Student: How does a binder grip a site that mixes aromatic side chains with charges of both signs? Our binder is a nanobody, and its target is human ENPP4.

The target sequence is: LPPKLLLVSFDGFRADYLKNYEFPHLQNFIKEGVLVEHVKNVFITKTFPNHYSIVTGLYEESHGIVANSMYDAVTKKHFSDSNDKDPFWWNEAVPIWVTNQLQENRSSAAAMWPGTDVPIHDTISSYFMNYNSSVSFEERLNNITMWLNNSNPPVTFATLYWEEPDASGHKYGPEDKENMSRVLKKIDDLIGDLVQRLKMLGLWENLNVIITSDHGMTQCSQDRLINLDSCIDHSYYTLIDLSPVAAILPKINRTEVYNKLKNCSPHMNVYLKEDIPNRFYYQHNDRIQPIILVADEGWTIVLNESSQKLGDHGYDNSLPSMHPFLAAHGPAFHKGYKHSTINIVDIYPMMCHILGLKPHPNNGTFGHTKCLLVDQWCI

The starting nanobody is: EVQLVESGGGLVQPGGSLRLSCAASGFTFDDSAMSWVRQAPGKGLEWVADIWQDGSEKYYVDSVKGRFTISRDNAKKSLYLQMNSLRAEDTAVYYCAKESYDILTGYSFDYRGQGTLVTVSS

Co-folded model of the target and the binder:
Amino acid sequence: LPPKLLLVSFDGFRADYLKNYEFPHLQNFIKEGVLVEHVKNVFITKTFPNHYSIVTGLYEESHGIVANSMYDAVTKKHFSDSNDKDPFWWNEAVPIWVTNQLQENRSSAAAMWPGTDVPIHDTISSYFMNYNSSVSFEERLNNITMWLNNSNPPVTFATLYWEEPDASGHKYGPEDKENMSRVLKKIDDLIGDLVQRLKMLGLWENLNVIITSDHGMTQCSQDRLINLDSCIDHSYYTLIDLSPVAAILPKINRTEVYNKLKNCSPHMNVYLKEDIPNRFYYQHNDRIQPIILVADEGWTIVLNESSQKLGDHGYDNSLPSMHPFLAAHGPAFHKGYKHSTINIVDIYPMMCHILGLKPHPNNGTFGHTKCLLVDQWCI
Amino acid sequence: EVQLVESGGGLVQPGGSLRLSCAASGFTFDDSAMSWVRQAPGKGLEWVADIWQDGSEKYYVDSVKGRFTISRDNAKKSLYLQMNSLRAEDTAVYYCAKESYDILTGYSFDYRGQGTLVTVSS
């Protein structure tokens, strides 16, 4: 029987939530599987870039989804609304569900994972849901489990995406223990429902399940605002993205725009594209704008208005608050093993190994994850 | 077009009570979480409370916990805020907001009404 894998993302699940809140169902899942306590994600620490990095093993500059809001200077196209389905944006890489369903008479299924409702390289997930945030977790789970039981051709790779705790983290802030405790309890109940459903359908023993996230969340405040309008007139640039990483397309000489911005705030770094730190792997793509502004953790870049968010993400990927976790259970994984850190791009070659797929060229390192797997000698 | 009409504000003494109402139209009310946000004079917007789509979950900012109760009537497309034990610090214009979550831009408030003024003073 071909190996099967379900990849689940709970958006915005900060790694230290596991230590600071109670998760009886997730802890039982981890006890019988593996945990990676911190996953170092890609910069910018935003939803679409990191979800695509998980399934391609590539840094953002290589897969082309460089932010949640983008402008391509060559084609003059804008990507700013949710679920832009133009394959142009996605075609700079080949995600694992495409490789899976093309190489071995296999199917892929998807419940709302970013990009799975787009025909990438003329190939869309064999079974999928169009993105709609109003669809309940239960309905998403019902569809995924129905498709995993489909035998012709078998679904061997499935994805499931859920918007929490990202939405609540933005609303309440990660430091609001009372509100976040209630939100996270509900998410733990969903994990319990997932596991119970897989057991009741007879899928649990032979299905590999990865539960992970794209990024964490940090506390914001009305006391930590950077007012961009106080430093530069709107007429000098086109704003492609605002906070916490602003993407600036100059309308006048780039050096003049840079000089107006460089001393705007001690809580913001201003980079010419060629000066972006190498450790970000965020330079070599035409969709990365000539000037970017990177706010310090917890600071919000605003125009002439206040921020509505109490929590945000998108900051420097070295920050522990930006890191998600990874937990996994199934025949491919050890039981009761904990690992400290991997890179988010390492997940792709591990998944390819589990599925018996040849990975495309990528930035992941299989050796970083081999200790999680029963068929690999660790050390 | 989303329409949100707030009412029920007024002048009240410290320790008093008010009940705010919001009539909603132009969207599927049952599919949206709803919030109250407020703006004190010279201050930015502050989220006060929200209530999830079916009314099962209610959340409050620390400064109003135990004093304010949010509720909704999905049949009437209406949102309410019961404010008890009012303090001078609660003086603000209160806005009803439709919450939206977009996978690209995240969480946002759509507050398009005129708001209703609550003044708490001796």

Tutor: It needs to cover the nonpolar surface while finding partners for the charges it shields from water. All the structures and binding outcomes here are computed, not measured. Numbering runs sequentially along each chain, without an antibody scheme.

At the start, the binder's CDR2 lies against a helical face, with D50 pairing with target K171, and E57 with target R182 and K186. In CDR3, E99 also pairs with target K171, while I103 and L104 both lean on target F48.

Student: Would W52->Y + D102->R loosen the binder's hold?

Tutor: Yes, the predicted hold weakens, so the start remains the current lead. Binder W52 hydrogen-bonds to target Y172 and rests against K186, whereas the smaller tyrosine only grazes K186. In CDR3, position 102 trades a hydrogen bond to target S82 for contact with D81. Either change could be responsible.

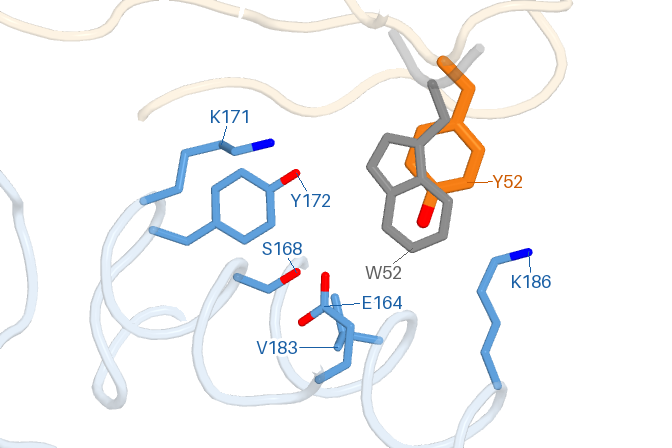
W52->Y near target Y172 and K186, with the old side chain gray, the new one orange and target residues blue. Each close-up shows one of several predicted models, with close polar atoms joined by dashes; the text goes by what most predictions agree on, which may be fewer bonds.

Student: What would you expect from S32->Y + W52->Y + D102->N?

Tutor: Expect weaker binding, leaving the current lead in place. Binder N102 hydrogen-bonds to target D81 instead of S82, and CDR1 position 32 stays off the target. Y52 keeps neither of tryptophan's contacts, and binder E57 no longer lies against target K186, so a looser CDR2 is a plausible cause.

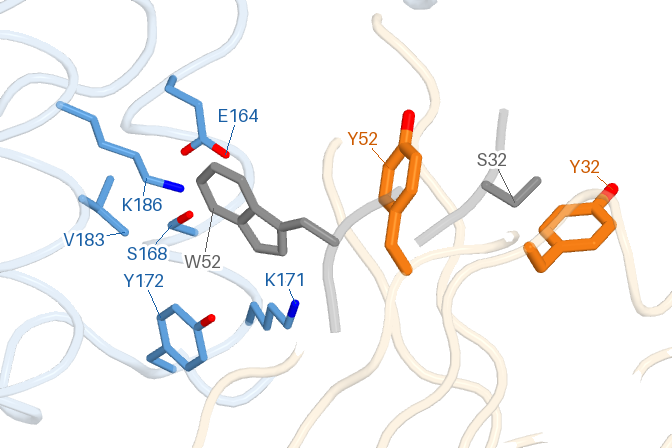
W52->Y and S32->Y, shown with target K171, Y172 and K186.

Student: True or false: Y59->M + Y101->H + I103->W + L104->S + Y107->W would outperform the current lead.

Tutor: False; they are predicted to roughly tie, and the start stays. In CDR3, W103 adds target W113 and a backbone hydrogen bond to Y131, while W107 extends to target A167, Q308 and K309. However, H101 loses the hydrogen bond to target D166, S104 gives up target F79 and its neighbours, and CDR2's M59 loses target V183. Gains and losses may cancel.

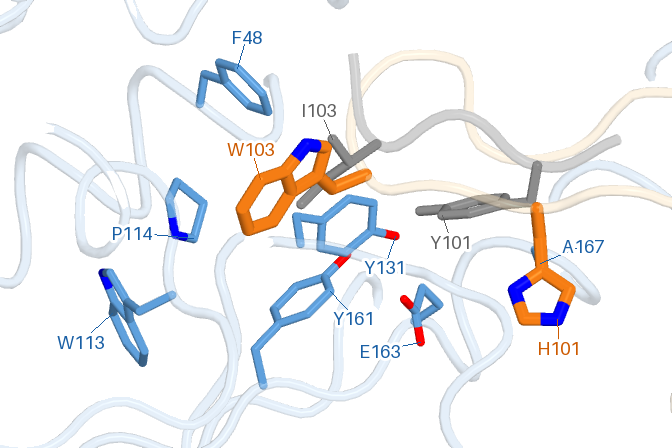
I103->W and Y101->H, with target F48, W113, Y131 and E163.

Student: Does S32->Y + W52->K + D102->N compromise recognition?

Tutor: Yes, predicted recognition suffers, so none of it carries forward. Binder N102 again bonds to target D81, but K52 finds no lasting partner, and binder E57 and K58 lose their bonds to target R182. Lysine may be unwelcome on this basic face, though the variant with neutral tyrosine also falls short.

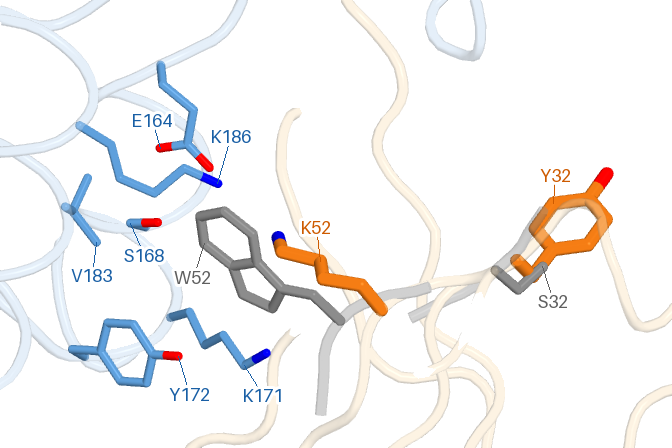
W52->K and S32->Y, shown with target K171, Y172 and K186.

Student: Would S32->Y + A33->S + W52->Y + D102->N + Y111->H weaken the hold?

Tutor: Unlikely; the hold is predicted to tighten, and this becomes the current lead. Binder Y52 now hydrogen-bonds to target K186 and N102 to target D81, while framework L45 and W47 gain contact with target S307 and K171. Only A33->S and Y111->H separate this from the weaker second variant, so that pair makes the difference. Yet neither S33 in CDR1 nor H111 in CDR3 holds the target, and the contacts don't reveal how they help.

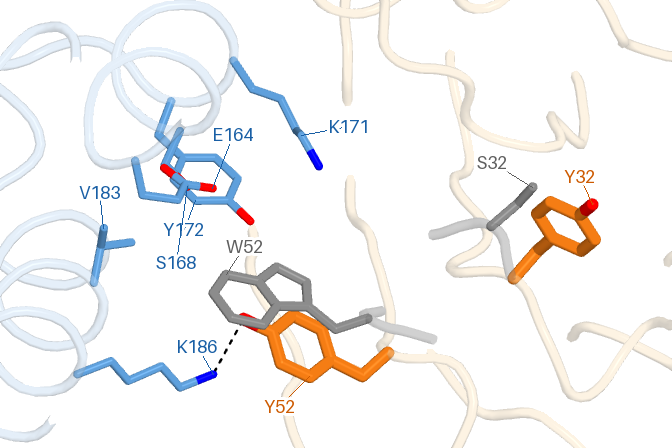
W52->Y and S32->Y, with target Y172, V183 and K186.

Student: What should I expect from S33->A + Y52->W + Y107->F?

Tutor: Expect roughly unchanged binding, so the current lead stays. Binder W52 hydrogen-bonds to target Y172 where tyrosine bonds to K186, perhaps an even trade. Binder F107 keeps target K171 but loses A167, and position 33 remains out of contact.

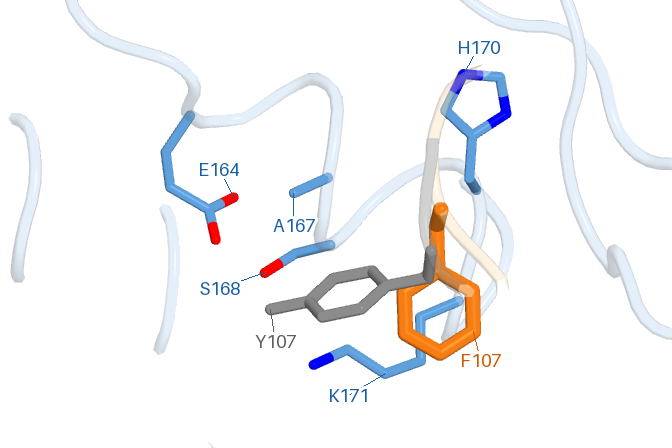
Y107->F beside target A167, H170 and K171.

Student: True or false: L104->K would beat the current lead.

Tutor: False; the prediction is about level, and leucine stays. Lysine's hydrocarbon stem preserves contact with target F48, N68 and F79, and its charged tip forms salt bridges with D81 and D84. The cost of pulling charges from water may offset that gain, as may the lost bridge between binder E57 and target K186.

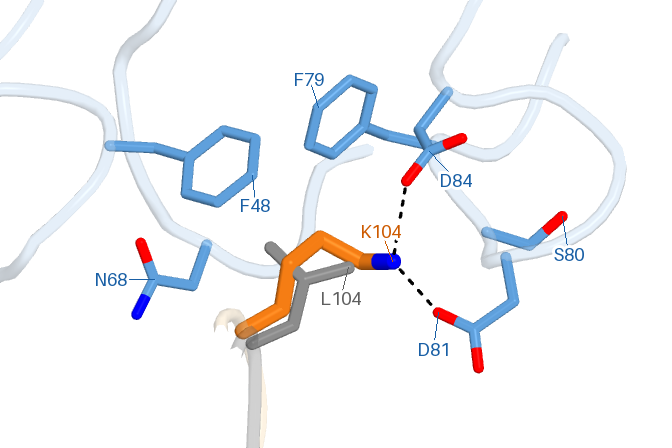
L104->K among target F48, F79, D81 and D84.

Student: Does S33->A + G106->D + H111->Y impair recognition?

Tutor: Yes, predicted binding falls sharply, and the variant is dropped. Binder G106 in CDR3 has no lasting contact. Aspartate there pairs with target K309 but also sits near target D166 and D312, suggesting repulsion. It can't take all the blame, since the other two changes undo the pair that helped earlier.

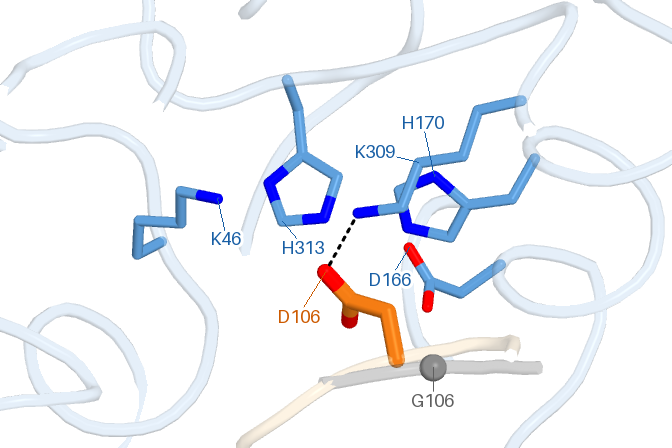
G106->D near target D166, H170 and K309.

Student: Would T105->R + Y107->F compromise the hold?

Tutor: Yes, the modelled hold is weaker, so the current lead stands. In CDR3, position 105 exchanges a backbone hydrogen bond to target K309 for a salt bridge with D81, and F107 adds contact with target H170. Meanwhile, binder N102 loses its own bond to D81, and framework K65 its bridge to target D176. The new bridge may simply displace other interactions.

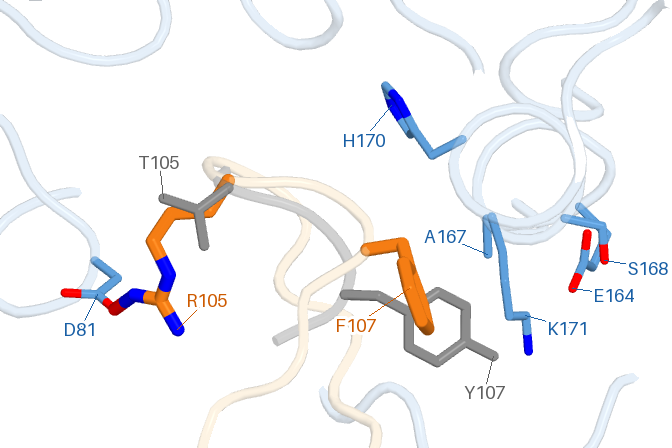
Y107->F and T105->R, with target D81, H170 and K171.

Student: What would you expect with Y52->W + I103->W?

Tutor: Expect stronger binding; both changes enter the current lead. Binder I103 touches target F48, Y131 and Y161, and tryptophan keeps these while reaching M112, W113 and P114. Its broad ring seems to fill this nonpolar pocket better. Binder W52 still rests on target K186, without tyrosine's hydrogen bond. The contacts point toward W103, but its effect isn't isolated.

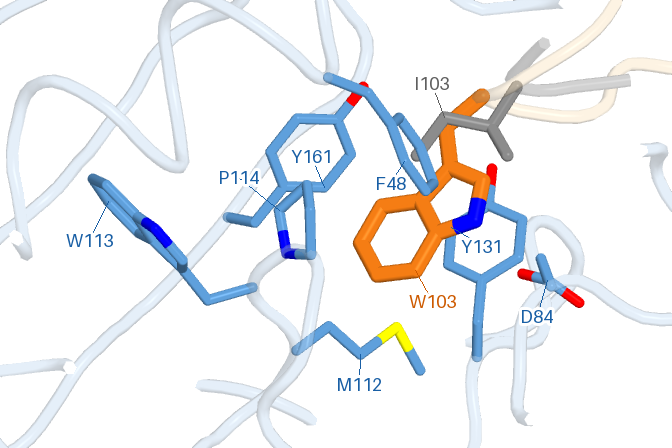
I103->W among target F48, M112, W113, P114, Y131 and Y161.

Student: True or false: S33->A + L104->K + Y107->F would bind better than the current lead.

Tutor: False; a near tie is predicted, and nothing is adopted. Binder K104 again bridges to target D81 and D84 while keeping its backbone bond to N68. F107 meets target K171 just as tyrosine does, and A33, like serine, has no partner. Again, extra salt bridges bring no clear net gain.

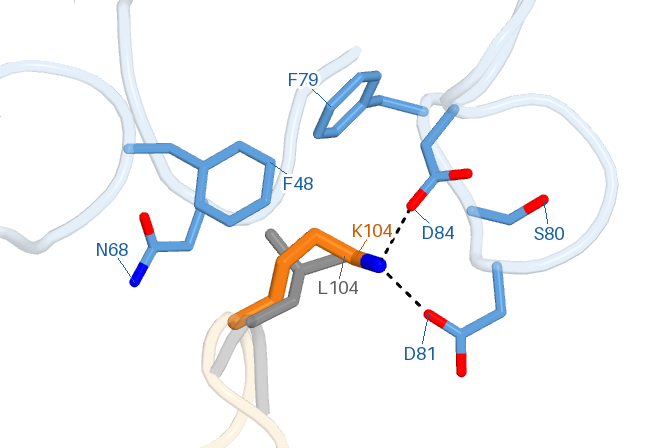
L104->K with target N68, D81 and D84.

Student: Does Y101->S + T105->K hurt recognition?

Tutor: Yes, recognition is predicted to weaken, so the current lead is unchanged. Binder Y101 lays its ring against target E163 and A167 and hydrogen-bonds to D166. Serine retains only the backbone bond to target S133. Binder K105 turns a simple contact with target D81 into a salt bridge, which may be too little to replace the ring.

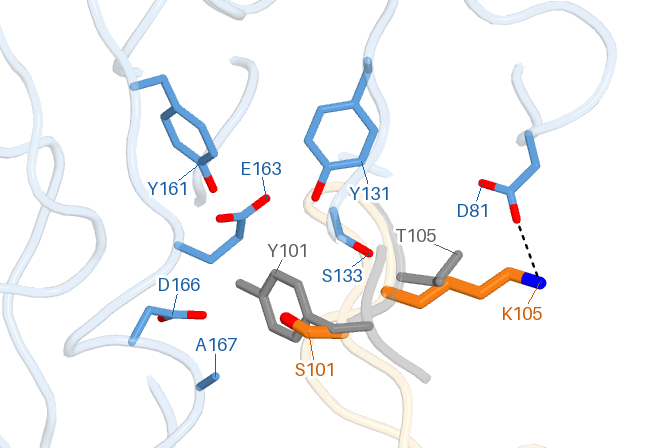
Y101->S and T105->K, with target D81, E163, D166 and A167.

Student: Would S33->D + D54->S + K98->R + L104->Q + T105->R loosen the hold?

Tutor: Unlikely; the computed hold tightens, making this the current lead. Binder D33 reaches target K171, which serine does not, joining binder D50 and E99 around that charge. Q104 gives up target F79 and D84 but keeps F48 and adds a hydrogen bond to the backbone of N68. R105 bridges to target D81, while binder positions 54 and 98 stay out of contact. No single change earns the credit, and R105 also appears in an earlier, weaker variant.

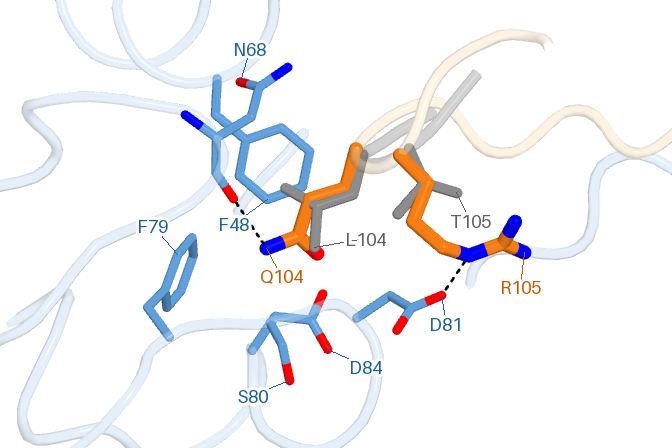
L104->Q and T105->R near target F48, N68, S80 and D81.

Student: What would you expect from Q104->N?

Tutor: Expect much the same binding, so glutamine stays. The shorter amide loses touch with target S80 and D81 but preserves contact with F48 and the hydrogen bonding to N68. That suggests the extra reach matters little.

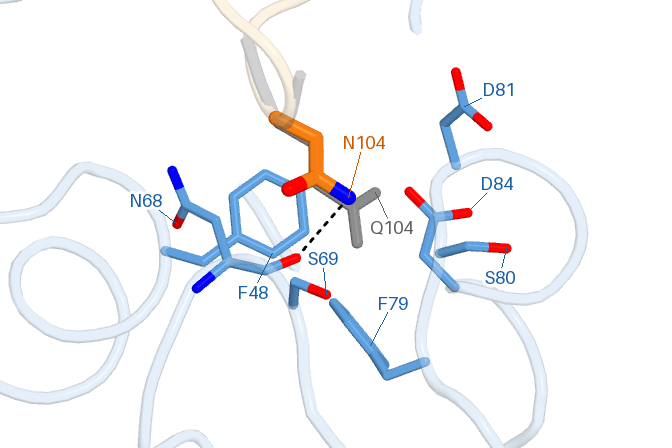
Q104->N beside target F48, N68, S80 and D81.

Student: Which design comes out best overall?

Tutor: The current lead, which has a confidently modelled interface and is predicted to bind far better than the start. It carries S32->Y + A33->D + D54->S + K98->R + D102->N + I103->W + L104->Q + T105->R + Y111->H.

Its sequence is: EVQLVESGGGLVQPGGSLRLSCAASGFTFDDYDMSWVRQAPGKGLEWVADIWQSGSEKYYVDSVKGRFTISRDNAKKSLYLQMNSLRAEDTAVYYCARESYNWQRGYSFDHRGQGTLVTVSS

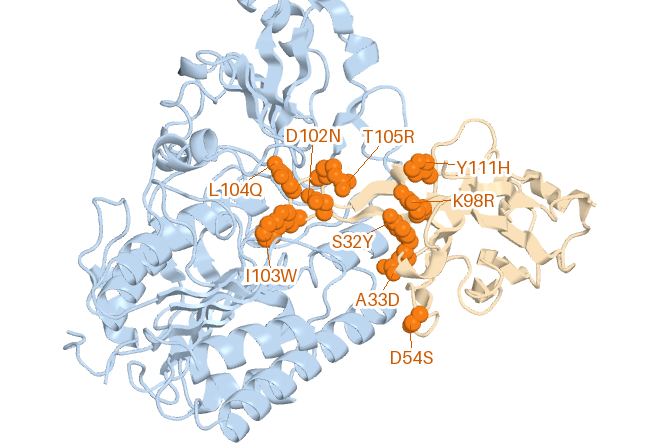
The whole final complex, with the target pale blue, the binder pale orange and side chains that differ from the start as orange spheres.

Student: So what does this target want from a binder?

Tutor: On the helical face, the predictions favor acids supported by aromatics. Binder D33, D50 and E99 surround target K171, E57 meets target R182 and K186, and binder W47, W52 and Y59 engage target Y172. Tyrosine can serve at 52, but only in some backgrounds.

In CDR3, they favor tryptophan at 103 for the nonpolar pocket and tyrosine at 101 beside target D166. Position 104 accepts leucine, lysine or an amide, each keeping contact with target F48 and the backbone bond to N68. Position 107 keeps an aromatic ring against target K171, while the value of R105 is uncertain.

They argue against aspartate at 106, lysine at 52 and serine at 101, although each comes with other changes. They also warn against relying on a new salt bridge to target D81, which is no guarantee of better predicted binding.